Designing a nanobody against a DUF1652 protein

The target is a DUF1652 domain-containing protein from Pseudomonadaceae, possibly one domain of a longer chain. The binder is a 119-residue nanobody, with binding loops CDR1, CDR2 and CDR3.

Target sequence: MLSTLELRHIIESAFLPLECTCKAVAEDCLSITIMNNGKTQLHVANVNPSVLIDSNSINRLIADIKSELSLTETRGAQVINRNH

Starting nanobody: QVQLVESGGGLVQAGGSLRLSCAASGSTLLIYESGWYRQAPGKQRELVATIKNSGSTNYADSVKGRFTISRDNAKNTVYLQMNSLKPEDTAVYYCRHERNINGEDDPYWGQGTQVTVSS

Structure prediction before any mutation:
Amino acid sequence: MLSTLELRHIIESAFLPLECTCKAVAEDCLSITIMNNGKTQLHVANVNPSVLIDSNSINRLIADIKSELSLTETRGAQVINRNH
Amino acid sequence: QVQLVESGGGLVQAGGSLRLSCAASGSTLLIYESGWYRQAPGKQRELVATIKNSGSTNYADSVKGRFTISRDNAKNTVYLQMNSLKPEDTAVYYCRHERNINGEDDPYWGQGTQVTVSS
């Protein structure tokens, strides 16, 4: 079982060269913020670290966040928001 | 993309029990709260029970002591154990999973499973 600090470092390193800040928040959850040049590109709240038990689950989380980040970048570039 | 499939509904006599299951296909790692809602004919959809990723639960007053929500993270499944069923529990029961992206609620809903309680 990874420590909270080790888990946060793994997550924060996964999005380089983008800035990623992973903070512990209420109810023992994580908040993950991805920034580019000081501008927030994605914020994911209330991630439960207790289900991140192995490298497979951690890599899945990273992949899920990268997928959301890609959608956010597309929306920002085109301002297309049909299902909001 | 998460798809939710409810099962376990059906016809049961008053006083009986049913266990609803909500299986998720796809990753639920971003889900912070799951729950069961129900809608009887001619009524608005109402909360029945919720469970947060912390394990914290909440129940509607009308079901406290009779219904129990639980989660099996290994099976990616949320359950609703319904005991001491009453005719007023008759409704379509929906599973909901909730995530928060950029400060916005982003719910996923199942298709619903019918529960009918006969007197």
């Amino acid at each position: 079982m990874l420590s909270t600090l080790e888990l946060r470092h793994i997550i924060e390193s996964a999005f380089l060269p983008l800035e990623c800040t992973c903070k512990a928040v209420a109810e023992d959850c994580l908040s993950i913020t991805i920034m580019n040049n000081g501008k927030t590109q994605l914020h994911v709240a209330n991630v439960n670290p207790s289900v991140l038990i192995d490298s497979n689950s951690i890599n899945r989380l990273i992949a899920d966040i990268k997928s959301e980040l890609s959608l956010t970048e597309t929306r920002g570039a085109q301002v297309i928001n049909r299902n909001h | 993309q998460v798809q939710l499939v409810e099962s376990g509904g059906g016809l049961v006599q008053a006083g009986g029990s049913l266990r609803l299951s909500c299986a998720a296909s796809g990753s639920t790692l971003l889900i912070y709260e799951s729950g069961w809602y129900r809608q009887a004919p001619g009524k608005q959809r109402e909360l029945v029970a919720t469970i947060k990723n912390s394990g914290s639960t909440n129940y509607a007053d009308s079901v406290k002591g009779r219904f129990t929500i639980s989660r099996d993270n290994a099976k990616n499944t949320v359950y609703l154990q319904m005991n001491s069923l009453k005719p007023e529990d008759t409704a379509v029961y929906y599973c909901r999973h909730e995530r928060n992206i950029n400060g916005e609620d982003d719910p996923y809903w199942g298709q619903g499973t019918q529960v009918t309680v006969s007197s």

The site spans a target strand from L42 to V47, the loop residue N48, and a helical face bearing R60, L61, D64, I65, E68, L71 and T72. Numbering runs sequentially along each chain, without an antibody scheme. Every structure and outcome here comes from computation, and none from a laboratory measurement. Each round alters the running best, initially the starting nanobody, and is compared with it.

Q: Round 1 changes L to R at position 29 and L to F at position 30, in CDR1. L29 rests against target V51, R60 and L61, and L30 against D64. Which way, if any, would predicted binding move?

A: Downward, and the changes are dropped. No reliable binding pose emerges. Arginine may be repelled by target R60, or phenylalanine may be too bulky, but the two effects cannot be separated.

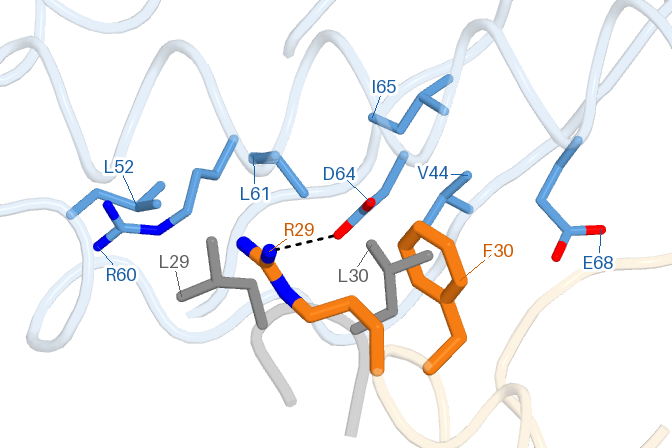
Changes at binder positions 29 and 30 near target R60, L61 and D64, with old side chains gray, new ones orange and target residues blue. Throughout, dashed lines are the polar contacts of just the one model drawn; the description keeps to bonds found in a majority of the models.

Q: Round 2 changes G to Y at position 103, a CDR3 position with no lasting target contact. Should this be avoided?

A: No, it boosts predicted binding and joins the running best. Y103 lies against target H43 and hydrogen bonds to it, while binder S27 loses contact with target R60. The ring probably helps by giving the histidine a broad surface that glycine lacks.

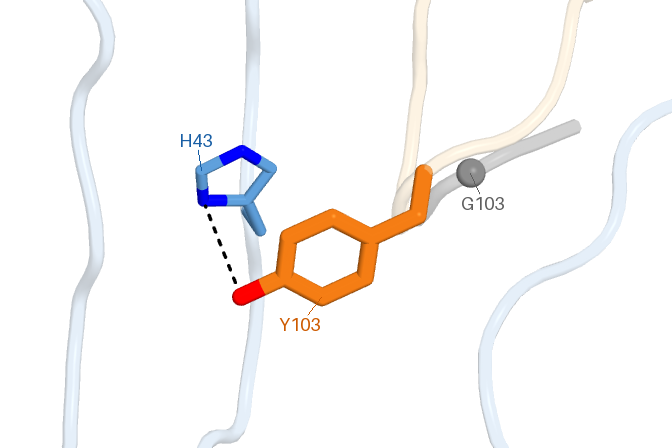
G to Y at binder position 103, beside target H43.

Q: Round 3 changes Y to S at position 103, replacing the ring that meets target H43. How does this rate?

A: Most likely very harmful to predicted binding, so tyrosine stays. The variant has no dependable pose. Serine keeps a hydroxyl but presumably lacks the reach and surface, although that does not explain why the earlier glycine could support a pose.

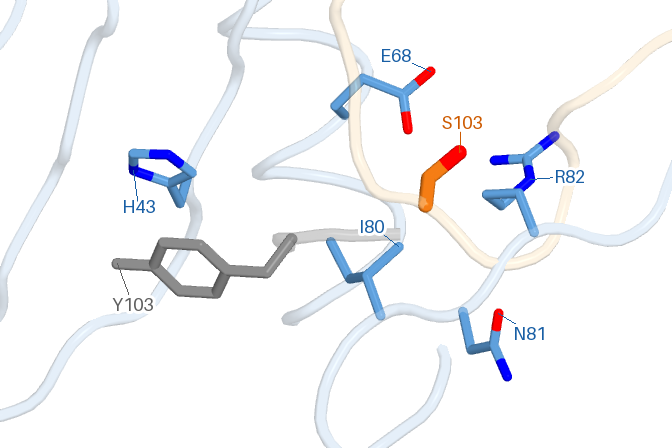
Y to S at binder position 103, overlaid on the earlier pose near target H43.

Q: Round 4 changes L to I at position 30, R to K at position 99 and D to E at position 106. L30 touches target D64, R99 forms a salt bridge with target E68, and D106 has no regular partner. Where does predicted binding go?

A: Sharply downward, and none is kept. All three changes are chemically conservative, yet the model cannot place the binder with confidence. The contacts do not reveal the cause.

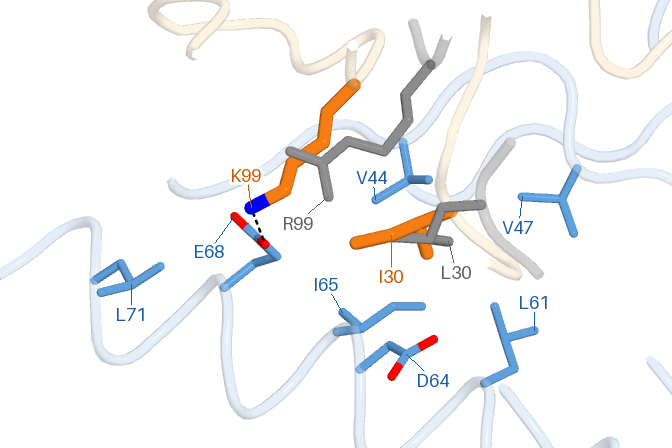
Changes at binder positions 30 and 99, near target D64, I65 and E68.

Q: Round 5 changes S to L at position 27, N to S at position 102 and Y to S at position 108. S27 grazes target D64, and Y108 makes no stable contact. N102 hydrogen bonds to the backbone of target H43 and touches V79 and I80. Is this a set to avoid?

A: Yes, predicted binding drops steeply, leaving no trustworthy pose, and the set is discarded. The shorter serine may fail to reach the H43 backbone, though either other change could contribute.

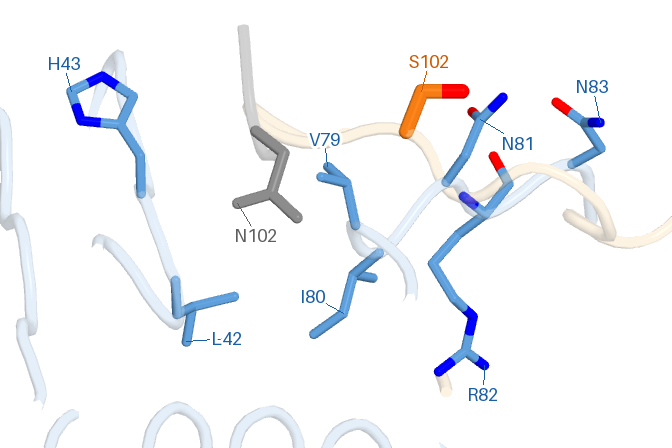
N to S at binder position 102, overlaid on the earlier pose near target L42, H43, V79 and I80.

Q: Round 6 changes L to I at position 29, L to D at position 30 and P to V at position 107. L29 meets target R60 and L61, L30 meets D64, and P107 has no consistent contact. What is the verdict?

A: Very harmful in the prediction, with no settled pose, so the running best stands. An aspartate beside target D64 would pair two negative charges, a plausible but unisolated cause.

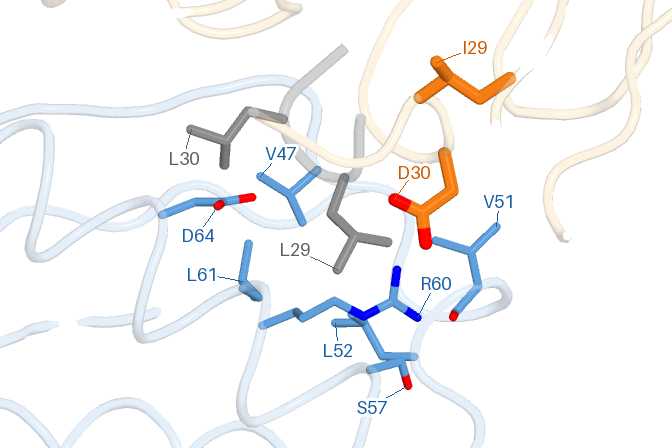
Changes at binder positions 29 and 30, overlaid on the earlier pose near target R60, L61 and D64.

Q: Round 7 changes S to G at position 27, where serine only brushes target D64. Does predicted binding move?

A: It stays about level, and serine is retained. Glycine brushes D64 too, suggesting that the serine side chain adds little here.

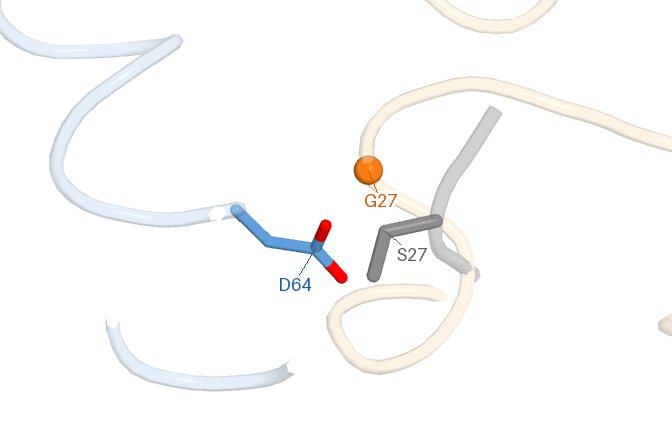
S to G at binder position 27 near target D64, with the old binder overlaid on the new pose.

Q: Round 8 changes L to S at position 29, replacing the leucine against target R60 and L61. Should a designer steer clear?

A: No, predicted binding rises, and the change is carried forward. S29 hydrogen bonds to target D64 through both its backbone and its side chain. A small polar residue can offer two donors to a carboxylate, which apparently outweighs the lost leucine packing.

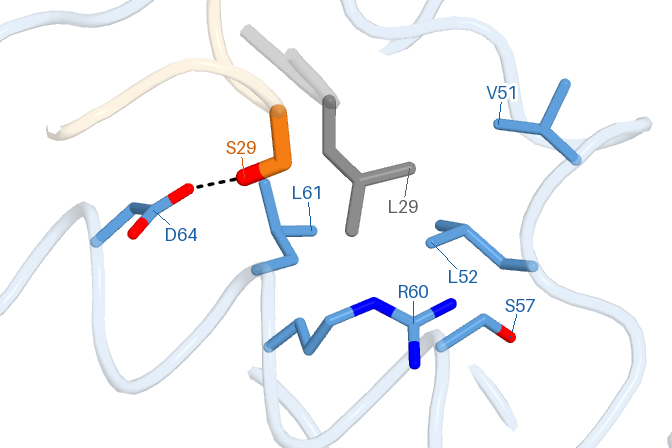
L to S at binder position 29, near target R60, L61 and D64.

Q: Round 9 changes E to D at position 33, N to Y at position 100 and P to D at position 107. Only N100 steadily touches the target, lying against A45 with a hydrogen bond between their backbones. How does the trio rate?

A: Most likely neutral for predicted binding, and it is not adopted. Y100 keeps both A45 interactions, and neither aspartate finds a partner. The backbone bond needs no particular side chain, which may explain the tolerance.

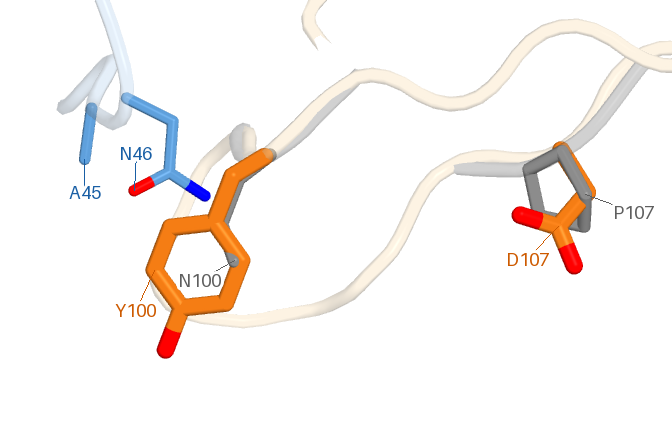
Changes at binder positions 100 and 107, with target A45 and N46.

Q: Round 10 changes S to N at position 54, R to K at position 99 and N to Y at position 100. S54, in CDR2, skims target N48, R99 pairs with E68, and N100 bonds to A45. In what direction does predicted binding go?

A: Upward, and all three enter the running best. Each new residue keeps its predecessor's contacts, including the salt bridge. Binder L30 and I101 now touch target E68, and binder D106 comes near that like charge. A snugger fit around E68 may be the reason, but no single change can be credited. Lysine at 99, also present in round 4, is evidently acceptable in this setting.

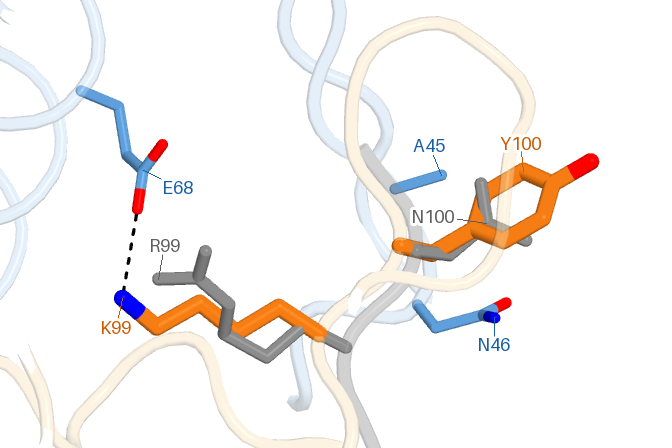
Changes at binder positions 99 and 100, near target A45, N46 and E68.

Q: Round 11 changes E to D at position 33 and E to T at position 98. Neither glutamate has a lasting hold on the target. Are these best avoided?

A: No, predicted binding improves, and both are kept. The new residues also lack steady target contacts, and binder L30 loses its touch on target E68. The contacts do not explain the gain, though an effect on loop shape or overall charge is possible.

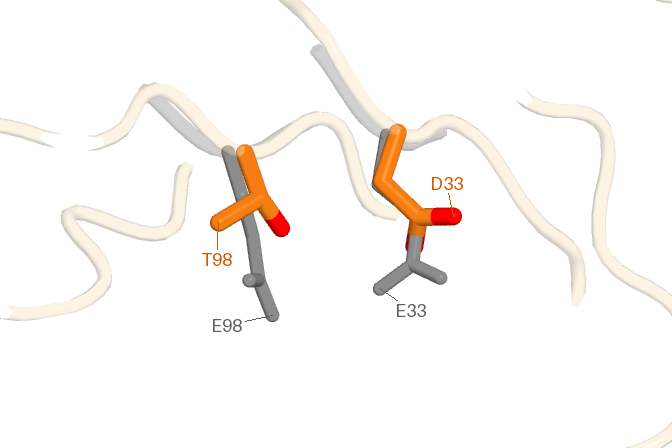
Changes at binder positions 33 and 98, with no target residue close enough to draw.

Q: Round 12 changes Y to N at position 32 and Y to N at position 103. These rings lie against target N46 and H43, respectively. How should the pair be judged?

A: Very harmful to predicted binding, so both tyrosines remain. N32 still meets N46, but N103 hardly reaches H43. Binder N53 loses its backbone bond to target N48, and binder Y100 its contact with N46. New contacts, from binder L30 to target E68 and binder N102 to target L42, do not compensate. Losing the ring at 103 probably matters, as in round 3, though position 32 may share the blame.

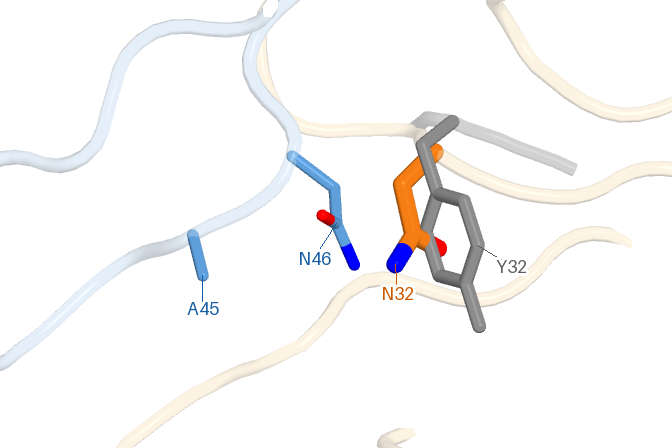
Y to N at binder position 32, near target A45 and N46.

Q: Round 13 changes L to R at position 30, N to M at position 53 and I to Y at position 101. L30 now nestles against target V44, D64 and I65. N53 hydrogen bonds with target N46 and N48, and I101 touches V44 and E68. Which way does predicted binding head?

A: Far downward, with no credible pose, and the set is rejected. Arginine may suit the hydrophobic V44 and I65 poorly, methionine cannot replace asparagine's side-chain bond, and tyrosine may crowd V44. Any of these could be responsible.

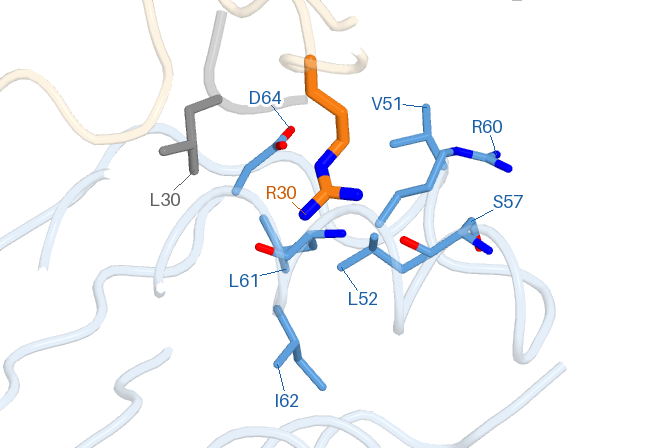
L to R at binder position 30, overlaid on the earlier pose near target R60, L61 and D64.

Q: Round 14 changes I to S at position 101 and N to R at position 102. I101 sits on target V44 and E68, while N102 bonds to the H43 backbone. Should these be avoided?

A: Yes, predicted binding falls greatly, and neither is kept. The pose shifts: S101 hydrogen bonds to target E68, while R102 bonds to Q41 and the L69 backbone. The bonds to H43 vanish, as do binder Y32's contact with target N46 and binder N53's backbone bond to N48. The new interactions seem a poor trade for the original grip on the strand.

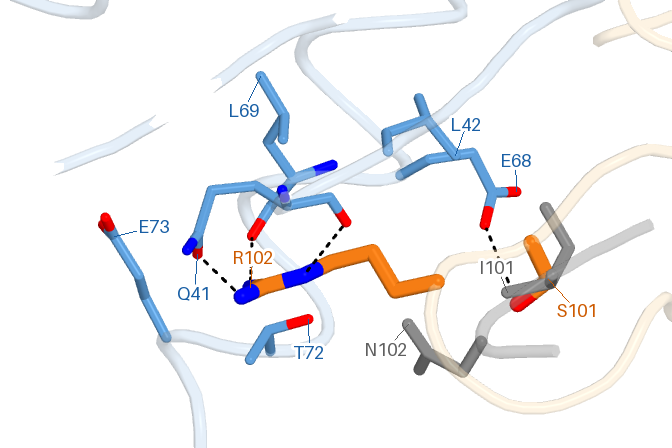
Changes at binder positions 101 and 102 near target Q41, E68 and L69, with the old binder overlaid on the new pose.

Q: Round 15 changes S to N at position 27, T to K at position 28 and N to V at position 102. S27 contacts target D64, T28 just grazes it, and N102 bonds to the H43 backbone. How does this combination rate?

A: Most likely very harmful to predicted binding, and it is set aside. No convincing pose forms. Valine's side chain cannot hydrogen bond, which fits the other losses involving N102, but that position is never changed alone.

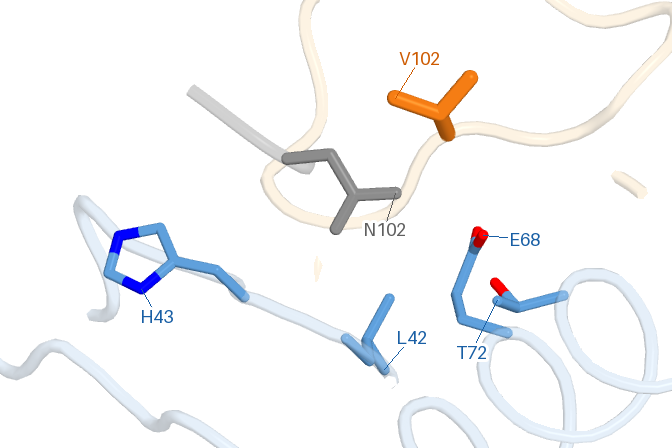
N to V at binder position 102, overlaid on the earlier pose near target L42 and H43.

Q: Round 16 changes I to L at position 101, where isoleucine rests on target V44 and E68. What happens to predicted binding?

A: It goes down, so isoleucine stays. Leucine touches the same residues, and binder D106 even moves away from the like charge of target E68. The contacts leave the loss unexplained, though isoleucine's branching near the backbone may better suit an extended loop.

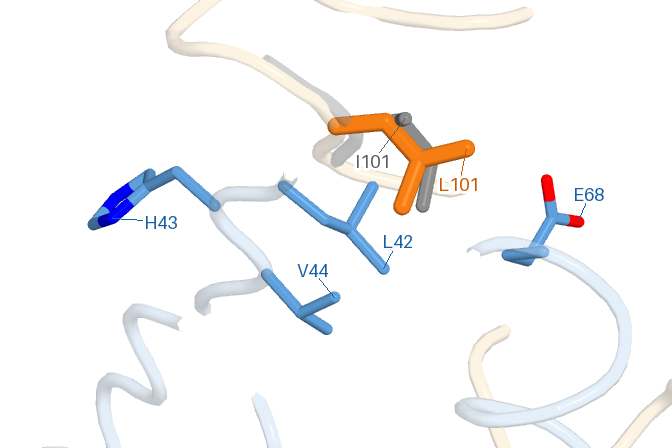
I to L at binder position 101, near target V44 and E68.

Q: Round 17 changes Y to I at position 100. The tyrosine lies across target A45 and N46, with a backbone bond to A45. Is this one to avoid?

A: Yes, predicted binding drops, and tyrosine is retained. I100 keeps the A45 interactions but misses N46. The ring's longer reach probably helps, although asparagine also serves here in earlier designs.

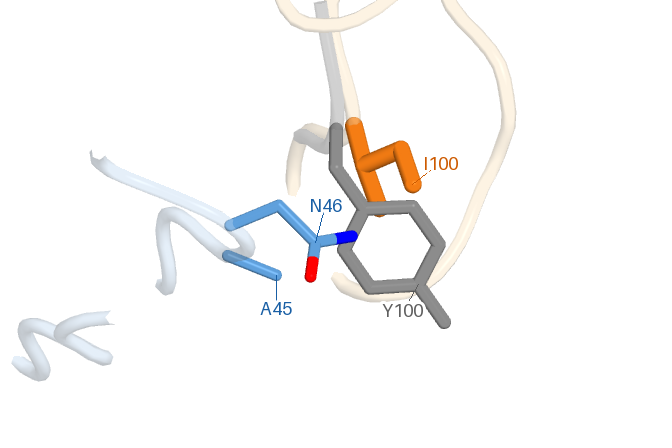
Y to I at binder position 100, beside target A45 and N46.

The overall best is the design from round 11, with a confidently modelled interface and far better predicted binding than the start. It carries S29, D33, N54, T98, K99, Y100 and Y103.

Final nanobody: QVQLVESGGGLVQAGGSLRLSCAASGSTSLIYDSGWYRQAPGKQRELVATIKNNGSTNYADSVKGRFTISRDNAKNTVYLQMNSLKPEDTAVYYCRHTKYINYEDDPYWGQGTQVTVSS

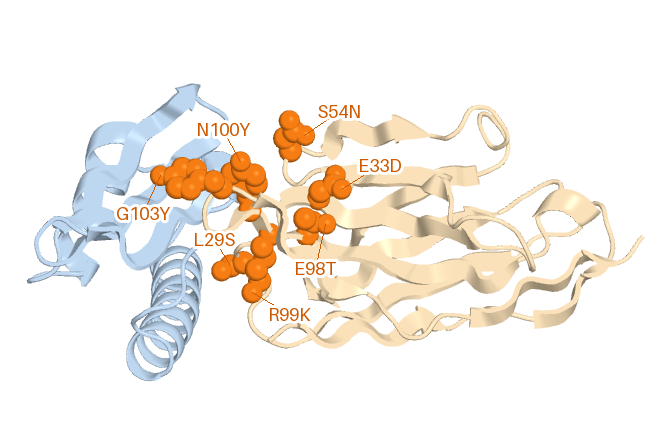
The final complex, with the target pale blue, the binder pale orange and side chains that differ from the start as orange spheres.

The predictions favor a CDR3 that runs along the target strand, with backbone bonds from binder position 100 to A45 and from 102 to H43. They prefer tyrosine over isoleucine at 100, isoleucine over leucine at 101 against V44, and tyrosine at 103 against H43. Asparagine at 102 appears worth keeping, as do binder Y32 and N53 beside target N46 and N48, though the evidence for these comes from combined changes.

On the helix, the predictions favor a small hydrogen-bond donor at binder position 29 for D64, leucine at 30 against V44 and I65, and a positive side chain at 99 for E68. They argue against small polar replacements at 103, charged residues at 30, and new polar contacts gained at the expense of the bonds to the target strand.